Biochemist: What surface does this minibinder cover on the arabinose operon regulatory protein from Enterobacterales?

Target: MIEACQYVTNHLASEVKIEEVARHVCLSPSRLAHLFREQMGVNLLRWREDQRVIRAKLLLQTTQEPIASVGREVGYDDQLYFSRVFRKRVGVSPSDFRRRNQDAHDSLAAQTAWPLARSAIS

Starting binder: MNEEEEEEEERRRRRRRIRKKIARLLLFILFQSVRKKILKSSDDGLTERREKILKRLYREYQLLLN

Here is the predicted structure of the unmutated complex.
Amino acid sequence: MIEACQYVTNHLASEVKIEEVARHVCLSPSRLAHLFREQMGVNLLRWREDQRVIRAKLLLQTTQEPIASVGREVGYDDQLYFSRVFRKRVGVSPSDFRRRNQDAHDSLAAQTAWPLARSAIS
Amino acid sequence: MNEEEEEEEERRRRRRRIRKKIARLLLFILFQSVRKKILKSSDDGLTERREKILKRLYREYQLLLN
Repeated sequence: MIEACQYVTNHLASEVKIEEVARHVCLSPSRLAHLFREQMGVNLLRWREDQRVIRAKLLLQTTQEPIASVGREVGYDDQLYFSRVFRKRVGVSPSDFRRRNQDAHDSLAAQTAWPLARSAIS
Repeated sequence: MNEEEEEEEERRRRRRRIRKKIARLLLFILFQSVRKKILKSSDDGLTERREKILKRLYREYQLLLN
């Protein structure tokens, strides 16, 4: 299962099919689909969308790339479609997410605030 | 007393542990990919700030996996 997830993550921007992943891990497509859903709790395509959204969030917060470029980098050639997926999964548009999180990062410039969550110490 | 229920619960815990291991590994892969992109930028002032933000985000996502 780890190999299947690594393969999908290494080809995140690509149109990876279940058959391709199954060949990589030496399983039938049917068996892989069953084991993947059993182990991961979601099907492979939904799981890939989750990973694409996480990577998009990171790029939006750490670069100034145009929204269309972020979308293409995570596997969406159509900016309007990317924005719809992102808004559906995150709750705000990609540009609003970037703006909102840029302000939050500026206020968190002091790194000491993060260690105050100290749940590992208590 | 119910060995069948204990075995099923153990299998569920194992699945959760494996999912968490996969999530942590893949987060590391995603983080390294974005870090490489940031380091290719020629603007050293923005690069330092962006890498600091990325490190903070990495730790936040790891905490969510716990």

Structural biologist: A mostly helical one. The binder's first helix runs from a greasy patch at target Ile2, Cys5 and Met40, past Trp47 and Arg55, to acidic Glu65 and Glu73. Its second helix covers target Leu58, Thr62 and His105. All structures and outcomes here come from computation, not experiment.

Biochemist: Does the binder bind better with I22Q/R49E? Ile22 sits in that greasy patch, and Arg49 pairs with target Asp106.

Structural biologist: No, it is predicted to be far worse, with no reliable placement on the target. Burying a polar amide and facing an acid with another acid could each be responsible.

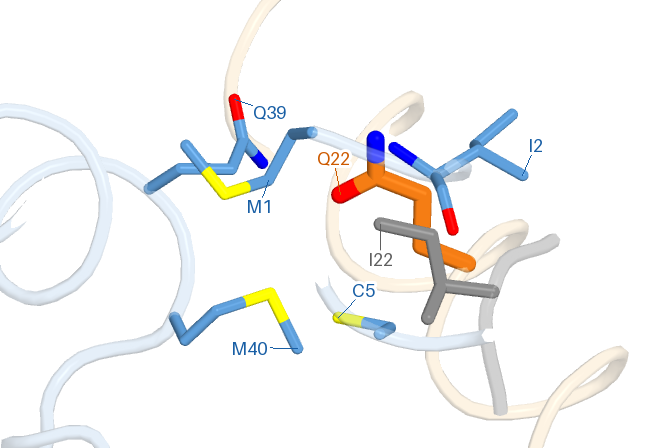
I22Q, laid onto the earlier pose near target Ile2, Cys5 and Met40, with old side chains gray, new ones orange and target residues blue in all close-ups. Dashes in these pictures mark polar contacts in a single prediction; a bond that most other predictions lack is treated as absent in the text.

Biochemist: How does I18L/R49Y compare with the baseline? Ile18 rests on target Gln39, and Arg49 has its salt bridge.

Structural biologist: It probably matches it. Leu18 adds target Ile2, while Tyr49 only grazes His105. The bridge to Asp106 appears dispensable.

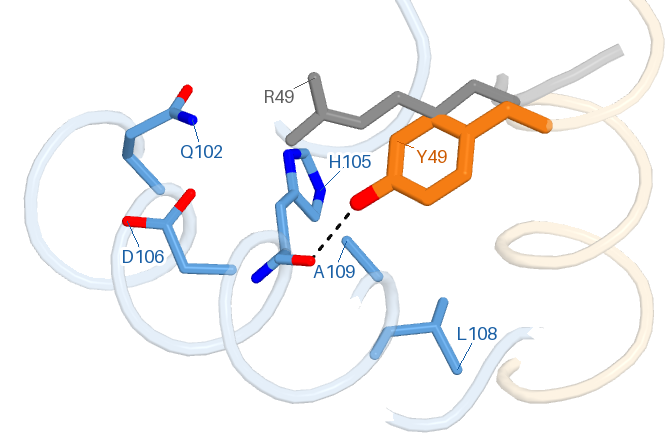
R49Y near target His105 and Asp106.

Biochemist: Does L26Y/I38S/K52Q enhance affinity? Leu26 nestles among target Cys5, Gln6, Thr9 and Trp47, Ile38 meets Thr62, and Lys52 has no steady partner.

Structural biologist: No, predicted affinity is greatly diminished, and no dependable pose emerges. Tyrosine may overfill Leu26's site, though the other changes could contribute.

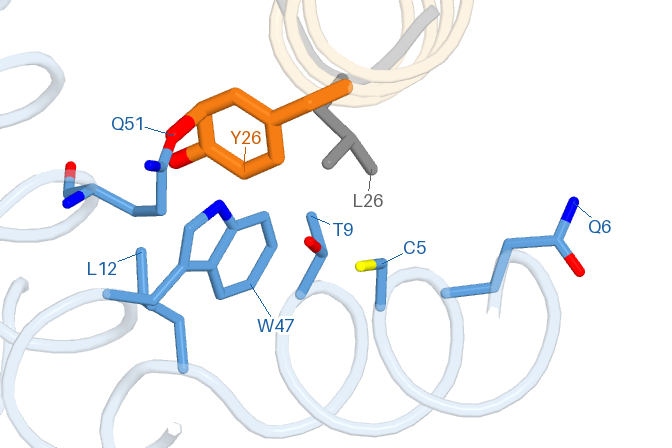
L26Y among target Cys5, Gln6, Thr9 and Trp47.

Biochemist: Is I29K an improvement? Ile29 lies against target Thr9.

Structural biologist: Yes, a predicted improvement, and it becomes the baseline. Lys29 merely brushes target Gln6, and binder Arg50 gains target Gln64. The contacts don't explain the gain, though lysine may suit this polar edge.

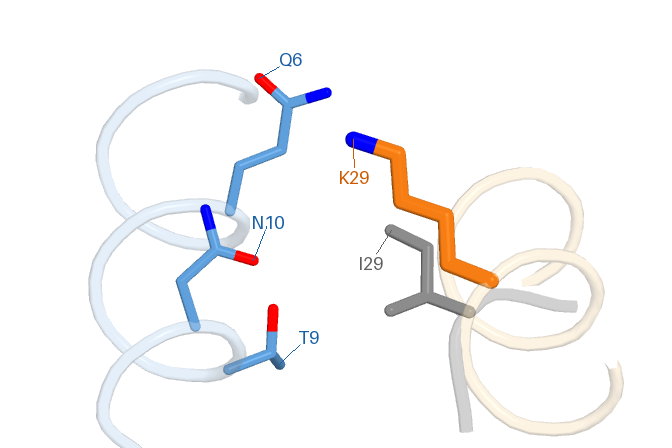
I29K beside target Gln6, Thr9 and Asn10.

Biochemist: Can I make L25I/S33E without losing binding? Leu25 skims target Ile2 and Gln6, and Ser33 hydrogen-bonds to Arg55.

Structural biologist: Yes, binding should improve, and both changes join the baseline. Ile25 settles against target Ile2, and Glu33 forms a salt bridge with Arg55. Closer packing and complementary charge could both help.

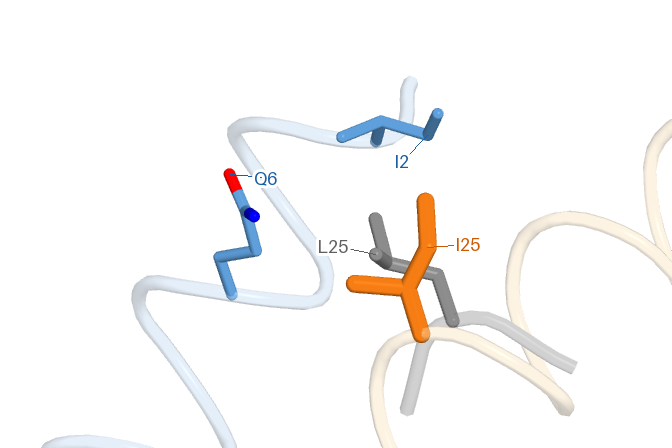
L25I beside target Ile2 and Gln6.

Biochemist: Is binding better with I18L/Y61R/L64A? Ile18 touches target Gln39, Tyr61 grazes Gln61, and Leu64 meets Ala117.

Structural biologist: No, it is predicted to be about the same. Leu18 adds target Met1 and Ile2, Arg61 hardly reaches Ser122, and Ala64 loses contact. The end of the binder's second helix seems to contribute little.

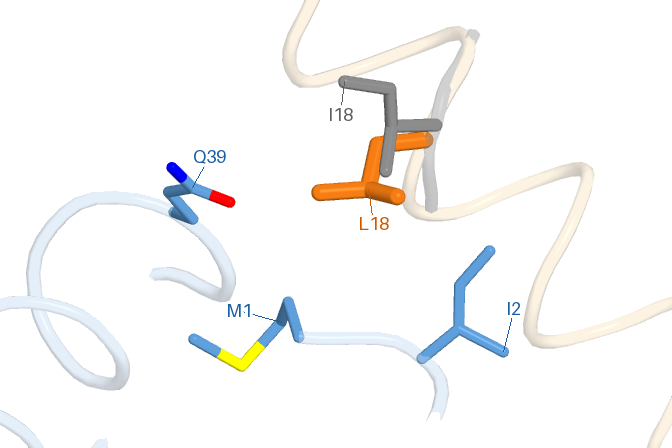
I18L near target Met1, Ile2 and Gln39.

Biochemist: How does E33W/I38T/L54Y fare? Glu33 pairs with target Arg55, Ile38 brushes Thr62, and Leu54 covers Leu58 and Thr62.

Structural biologist: It probably underperforms the baseline by far. Trp33 lies on target Arg55 and Leu59 but cannot form the salt bridge, Thr38 has no steady contact, and Tyr54 keeps only Thr62. Lost charge pairing and poorer packing may add up.

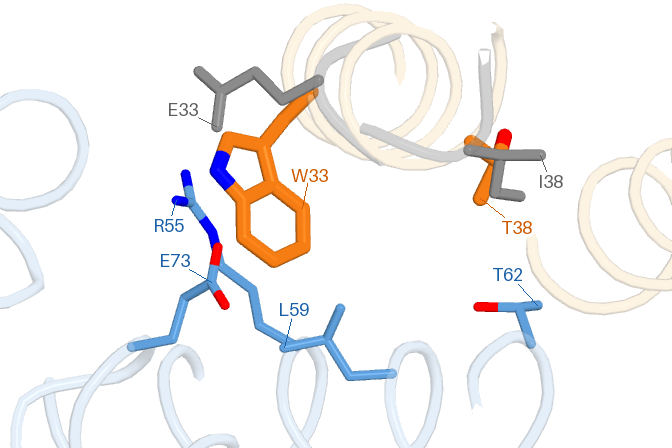
E33W and I38T near target Arg55, Leu59 and Thr62.

Biochemist: Does I18L/S42A raise affinity? Ile18 is on target Gln39, and Ser42, in the binder's loop, has no steady partner.

Structural biologist: No, predicted affinity is comparable. Ala42 stays free. Leu18 again reaches target Met1 and Ile2, but binder Arg15 loses its backbone hydrogen bond to Gln39, perhaps offsetting that.

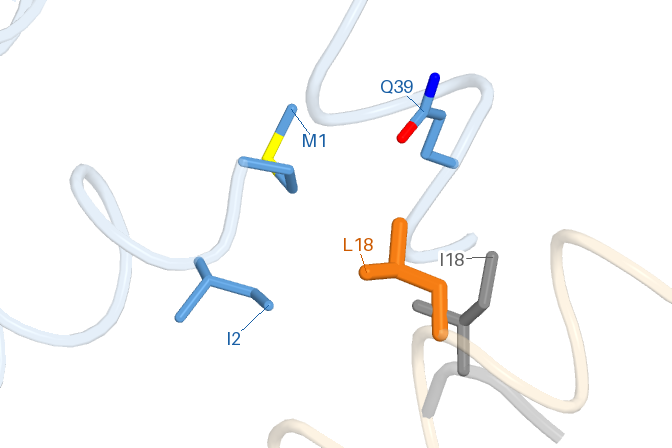
I18L against target Met1, Ile2 and Gln39.

Biochemist: Is I18N/L64Q an improvement? The old side chains rest on target Gln39 and Ala117, respectively.

Structural biologist: No, it's predicted to be on par. Neither amide holds a steady contact, which suggests both positions are peripheral.

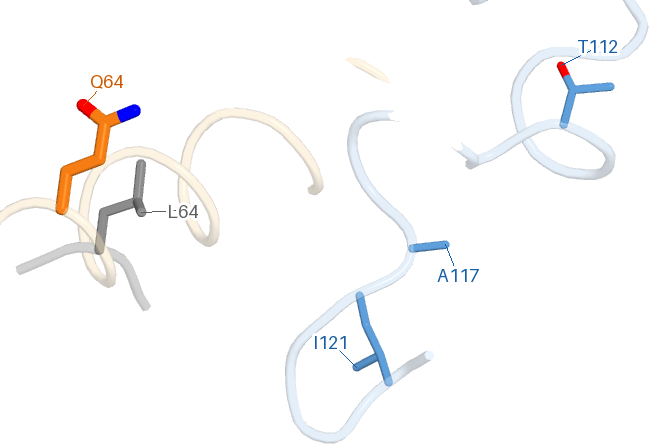
L64Q near target Thr112, Ala117 and Ile121.

Biochemist: Will binding survive R15F/S41H/L64A? Arg15 lies along target Glu38 and Gln39, with that backbone hydrogen bond. Ser41 is free, and Leu64 touches target Ala117.

Structural biologist: Yes, it should hold steady. Phe15 covers the same two residues, while His41 and Ala64 find no lasting partner. The ring's packing may make up for the lost bond.

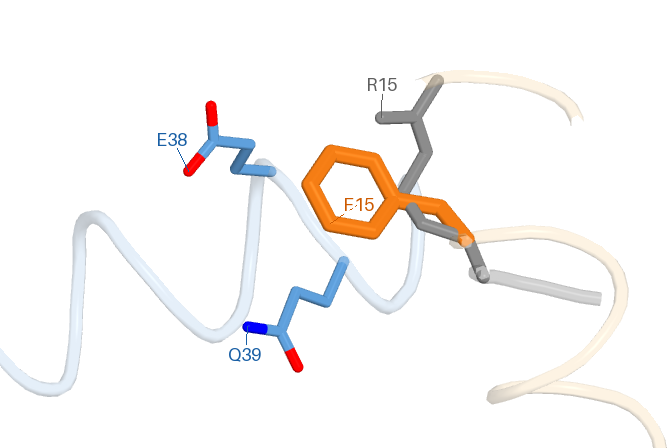
R15F beside target Glu38 and Gln39.

Biochemist: Does K29R/I38H bind better? Lys29 lightly touches target Gln6 and Asn10, and Ile38 grazes Thr62.

Structural biologist: No, the prediction is worse. Arg29 keeps those light contacts, and His38 hydrogen-bonds to target Thr62's backbone. But binder Lys37 stops packing against target Leu59 and Glu73, so the new bond may come at a neighbor's expense.

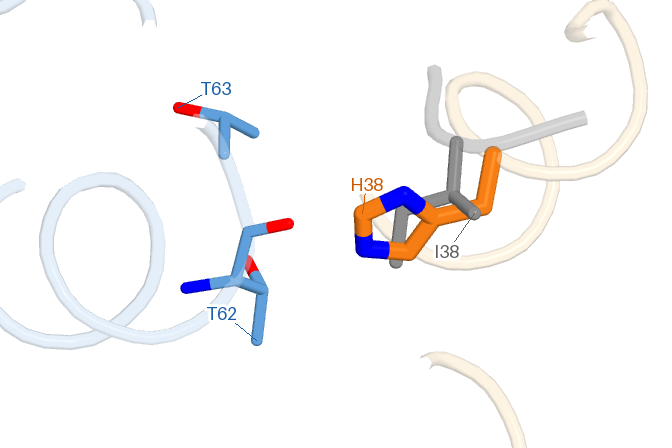
I38H next to target Thr62 and Thr63.

Biochemist: How does R56Q/L57Y/Y61F compare? Arg56 hydrogen-bonds to target His105, Leu57 lies on Leu58 and Gln61, and Tyr61 skims Gln61.

Structural biologist: It probably underperforms the baseline. Tyr57 adds a hydrogen bond to target Gln61 and Phe61 reaches Ala117, but Gln56 lets go of His105. That loss may outweigh the gains, though no change is isolated.

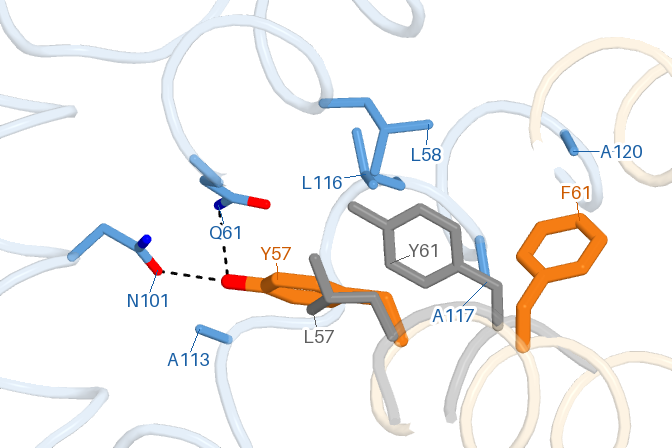
L57Y and Y61F near target Leu58, Gln61 and Ala117.

Biochemist: Does K37F enhance affinity? Lys37 crosses target Leu59 and forms salt bridges with Glu65 and Glu73.

Structural biologist: No, predicted affinity is sharply diminished. Phe37 touches target Thr63 and Glu65, but both bridges vanish. This change stands alone, so it is good evidence that the acidic pair wants a positive charge.

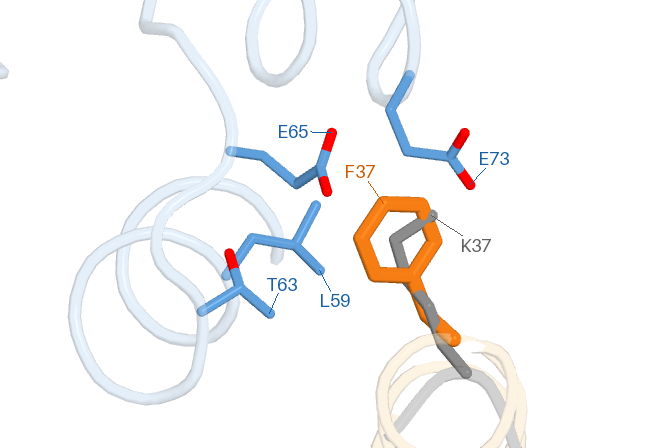
K37F among target Leu59, Thr63, Glu65 and Glu73.

Biochemist: Is I18N/I22F/Y61I an improvement? Ile18 meets target Gln39, Ile22 fills the greasy patch, and Tyr61 brushes target Gln61.

Structural biologist: No, it's a large predicted step backward, with no trustworthy pose. Asn18 and another replacement at 61 are tolerated in earlier candidates, so suspicion falls on Phe22, perhaps too bulky for the patch.

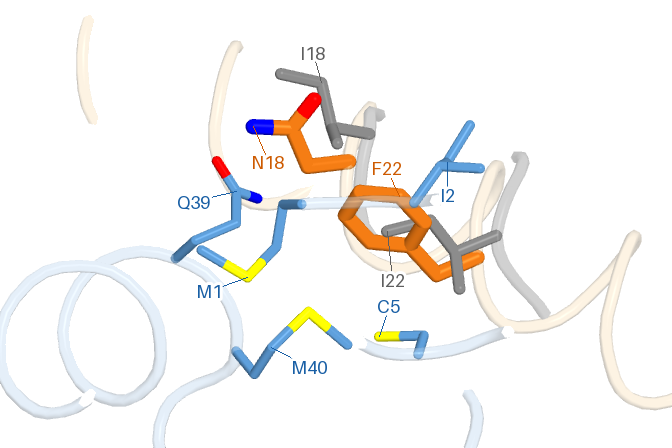
I22F and I18N, laid onto the earlier pose near target Ile2, Cys5, Gln39 and Met40.

Biochemist: Can I make I25A/E33A without losing binding? Ile25 rests on target Ile2, and Glu33 pairs with Arg55.

Structural biologist: No, binding likely drops. Both alanines scarcely reach those partners, suggesting that the packing, the salt bridge or both matter.

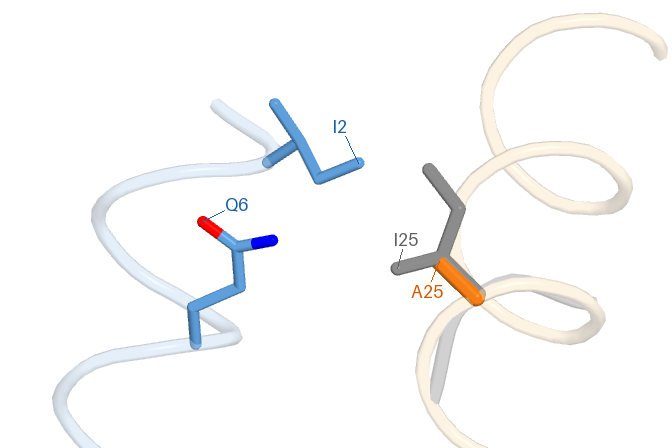
I25A beside target Ile2 and Gln6.

Biochemist: Is binding better with R15F/I18L/E51L? Arg15 contacts target Glu38 and Gln39, Ile18 touches Gln39, and Glu51 has no steady partner.

Structural biologist: Yes, it is predicted to be better, and all three enter the baseline. Phe15 covers target Glu38 and Gln39, Leu18 spans Met1 and Gln39, and binder Lys21 gains target Ile2. Leu51 stays off the interface. Phe15 and Leu18 bring no gain in separate candidates, so they may cooperate, or Leu51 may act indirectly.

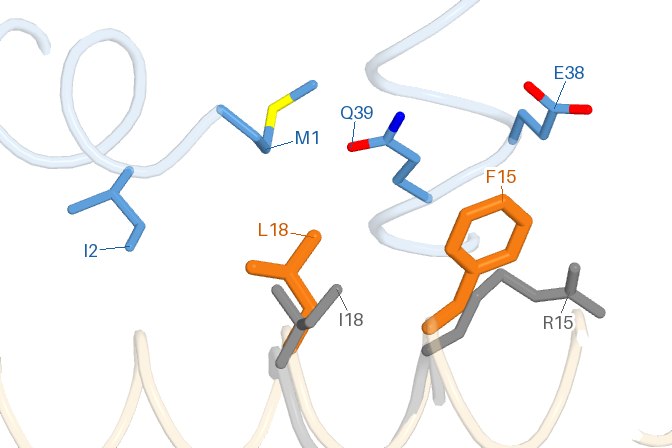
R15F and I18L near target Met1, Ile2, Glu38 and Gln39.

Biochemist: How does K40R/Y61R compare? Lys40 is free, and Tyr61 grazes target Ile54, Lys57 and Gln61.

Structural biologist: It probably matches the baseline. Arg40 is also free. Arg61 approaches the like-charged target Lys57 at little apparent cost, perhaps because solvent screens this edge.

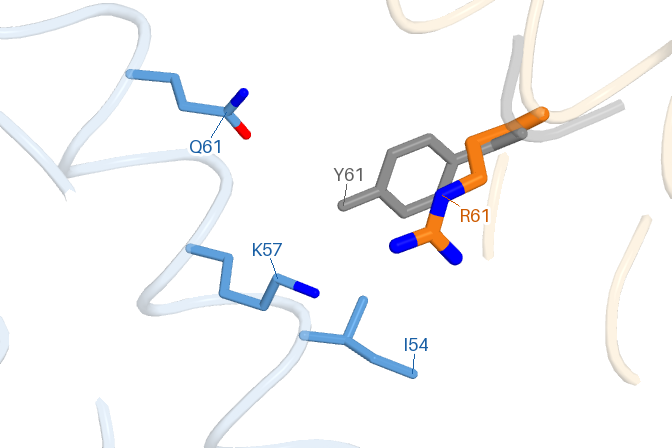
Y61R near target Ile54, Lys57 and Gln61.

Biochemist: Does L54F increase affinity? Leu54 sits against target Leu58 and Thr62.

Structural biologist: No, predicted affinity is diminished. Phe54 only skims target Thr62, binder Arg56 loses target His105, and binder Leu57 loses target Leu58. The ring may unseat the second helix, and new contacts with the target's tail don't compensate.

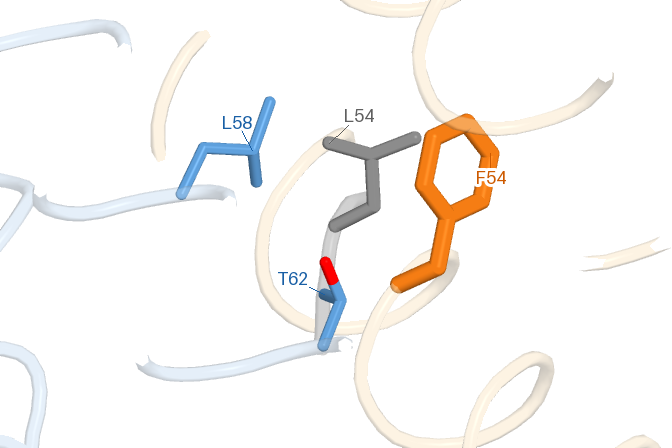
L54F beside target Leu58 and Thr62.

Biochemist: Is S41H/I53L an improvement? Ser41 has no steady partner, and Ile53 leans on target His105.

Structural biologist: No, it's predicted to be on par. His41 stays free, and Leu53 shifts to target Thr62. Binder Arg56 and Leu57 again lose those contacts, so such losses alone needn't explain the earlier drops.

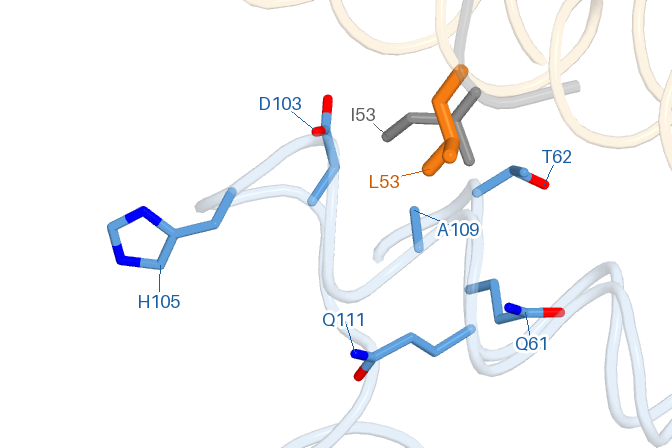
I53L near target Thr62 and His105.

Biochemist: Which design is best overall?

Structural biologist: The one carrying R15F/I18L/L25I/I29K/S33E/E51L. It is predicted to bind far better than the starting binder, with a confidently modelled interface.

Final binder: MNEEEEEEEERRRRFRRLRKKIARILLFKLFQEVRKKILKSSDDGLTERRLKILKRLYREYQLLLN

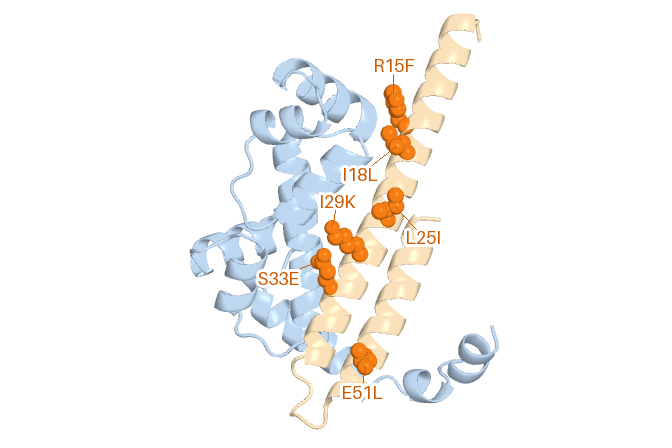
The final complex, with the target pale blue, the binder pale orange and side chains that differ from the start as orange spheres.

Biochemist: So what does this target want from a binder?

Structural biologist: The predictions favor medium-sized aliphatic side chains in the core: Ile22 on target Ile2, Cys5 and Met40, Leu26 by Thr9 and Trp47, and Leu54 on Leu58 and Thr62. Binder Leu30, Val34 and Leu57 also surround target Leu58. Charges should be complementary, most clearly Lys37 facing target Glu65 and Glu73, and probably Glu33 facing Arg55.

At the edges they favor Lys29, which hydrogen-bonds to target Asn10 in the final model, along with Ile25 paired with Glu33, and Phe15 combined with Leu18 and Leu51. Binder positions 40 to 42, 61 and 64 look tolerant. Avoid losing the charge at 37 or placing an aromatic at 54 and, on less direct evidence, avoid rings at 22 or 26, a polar residue at 22, or alanines at both 25 and 33.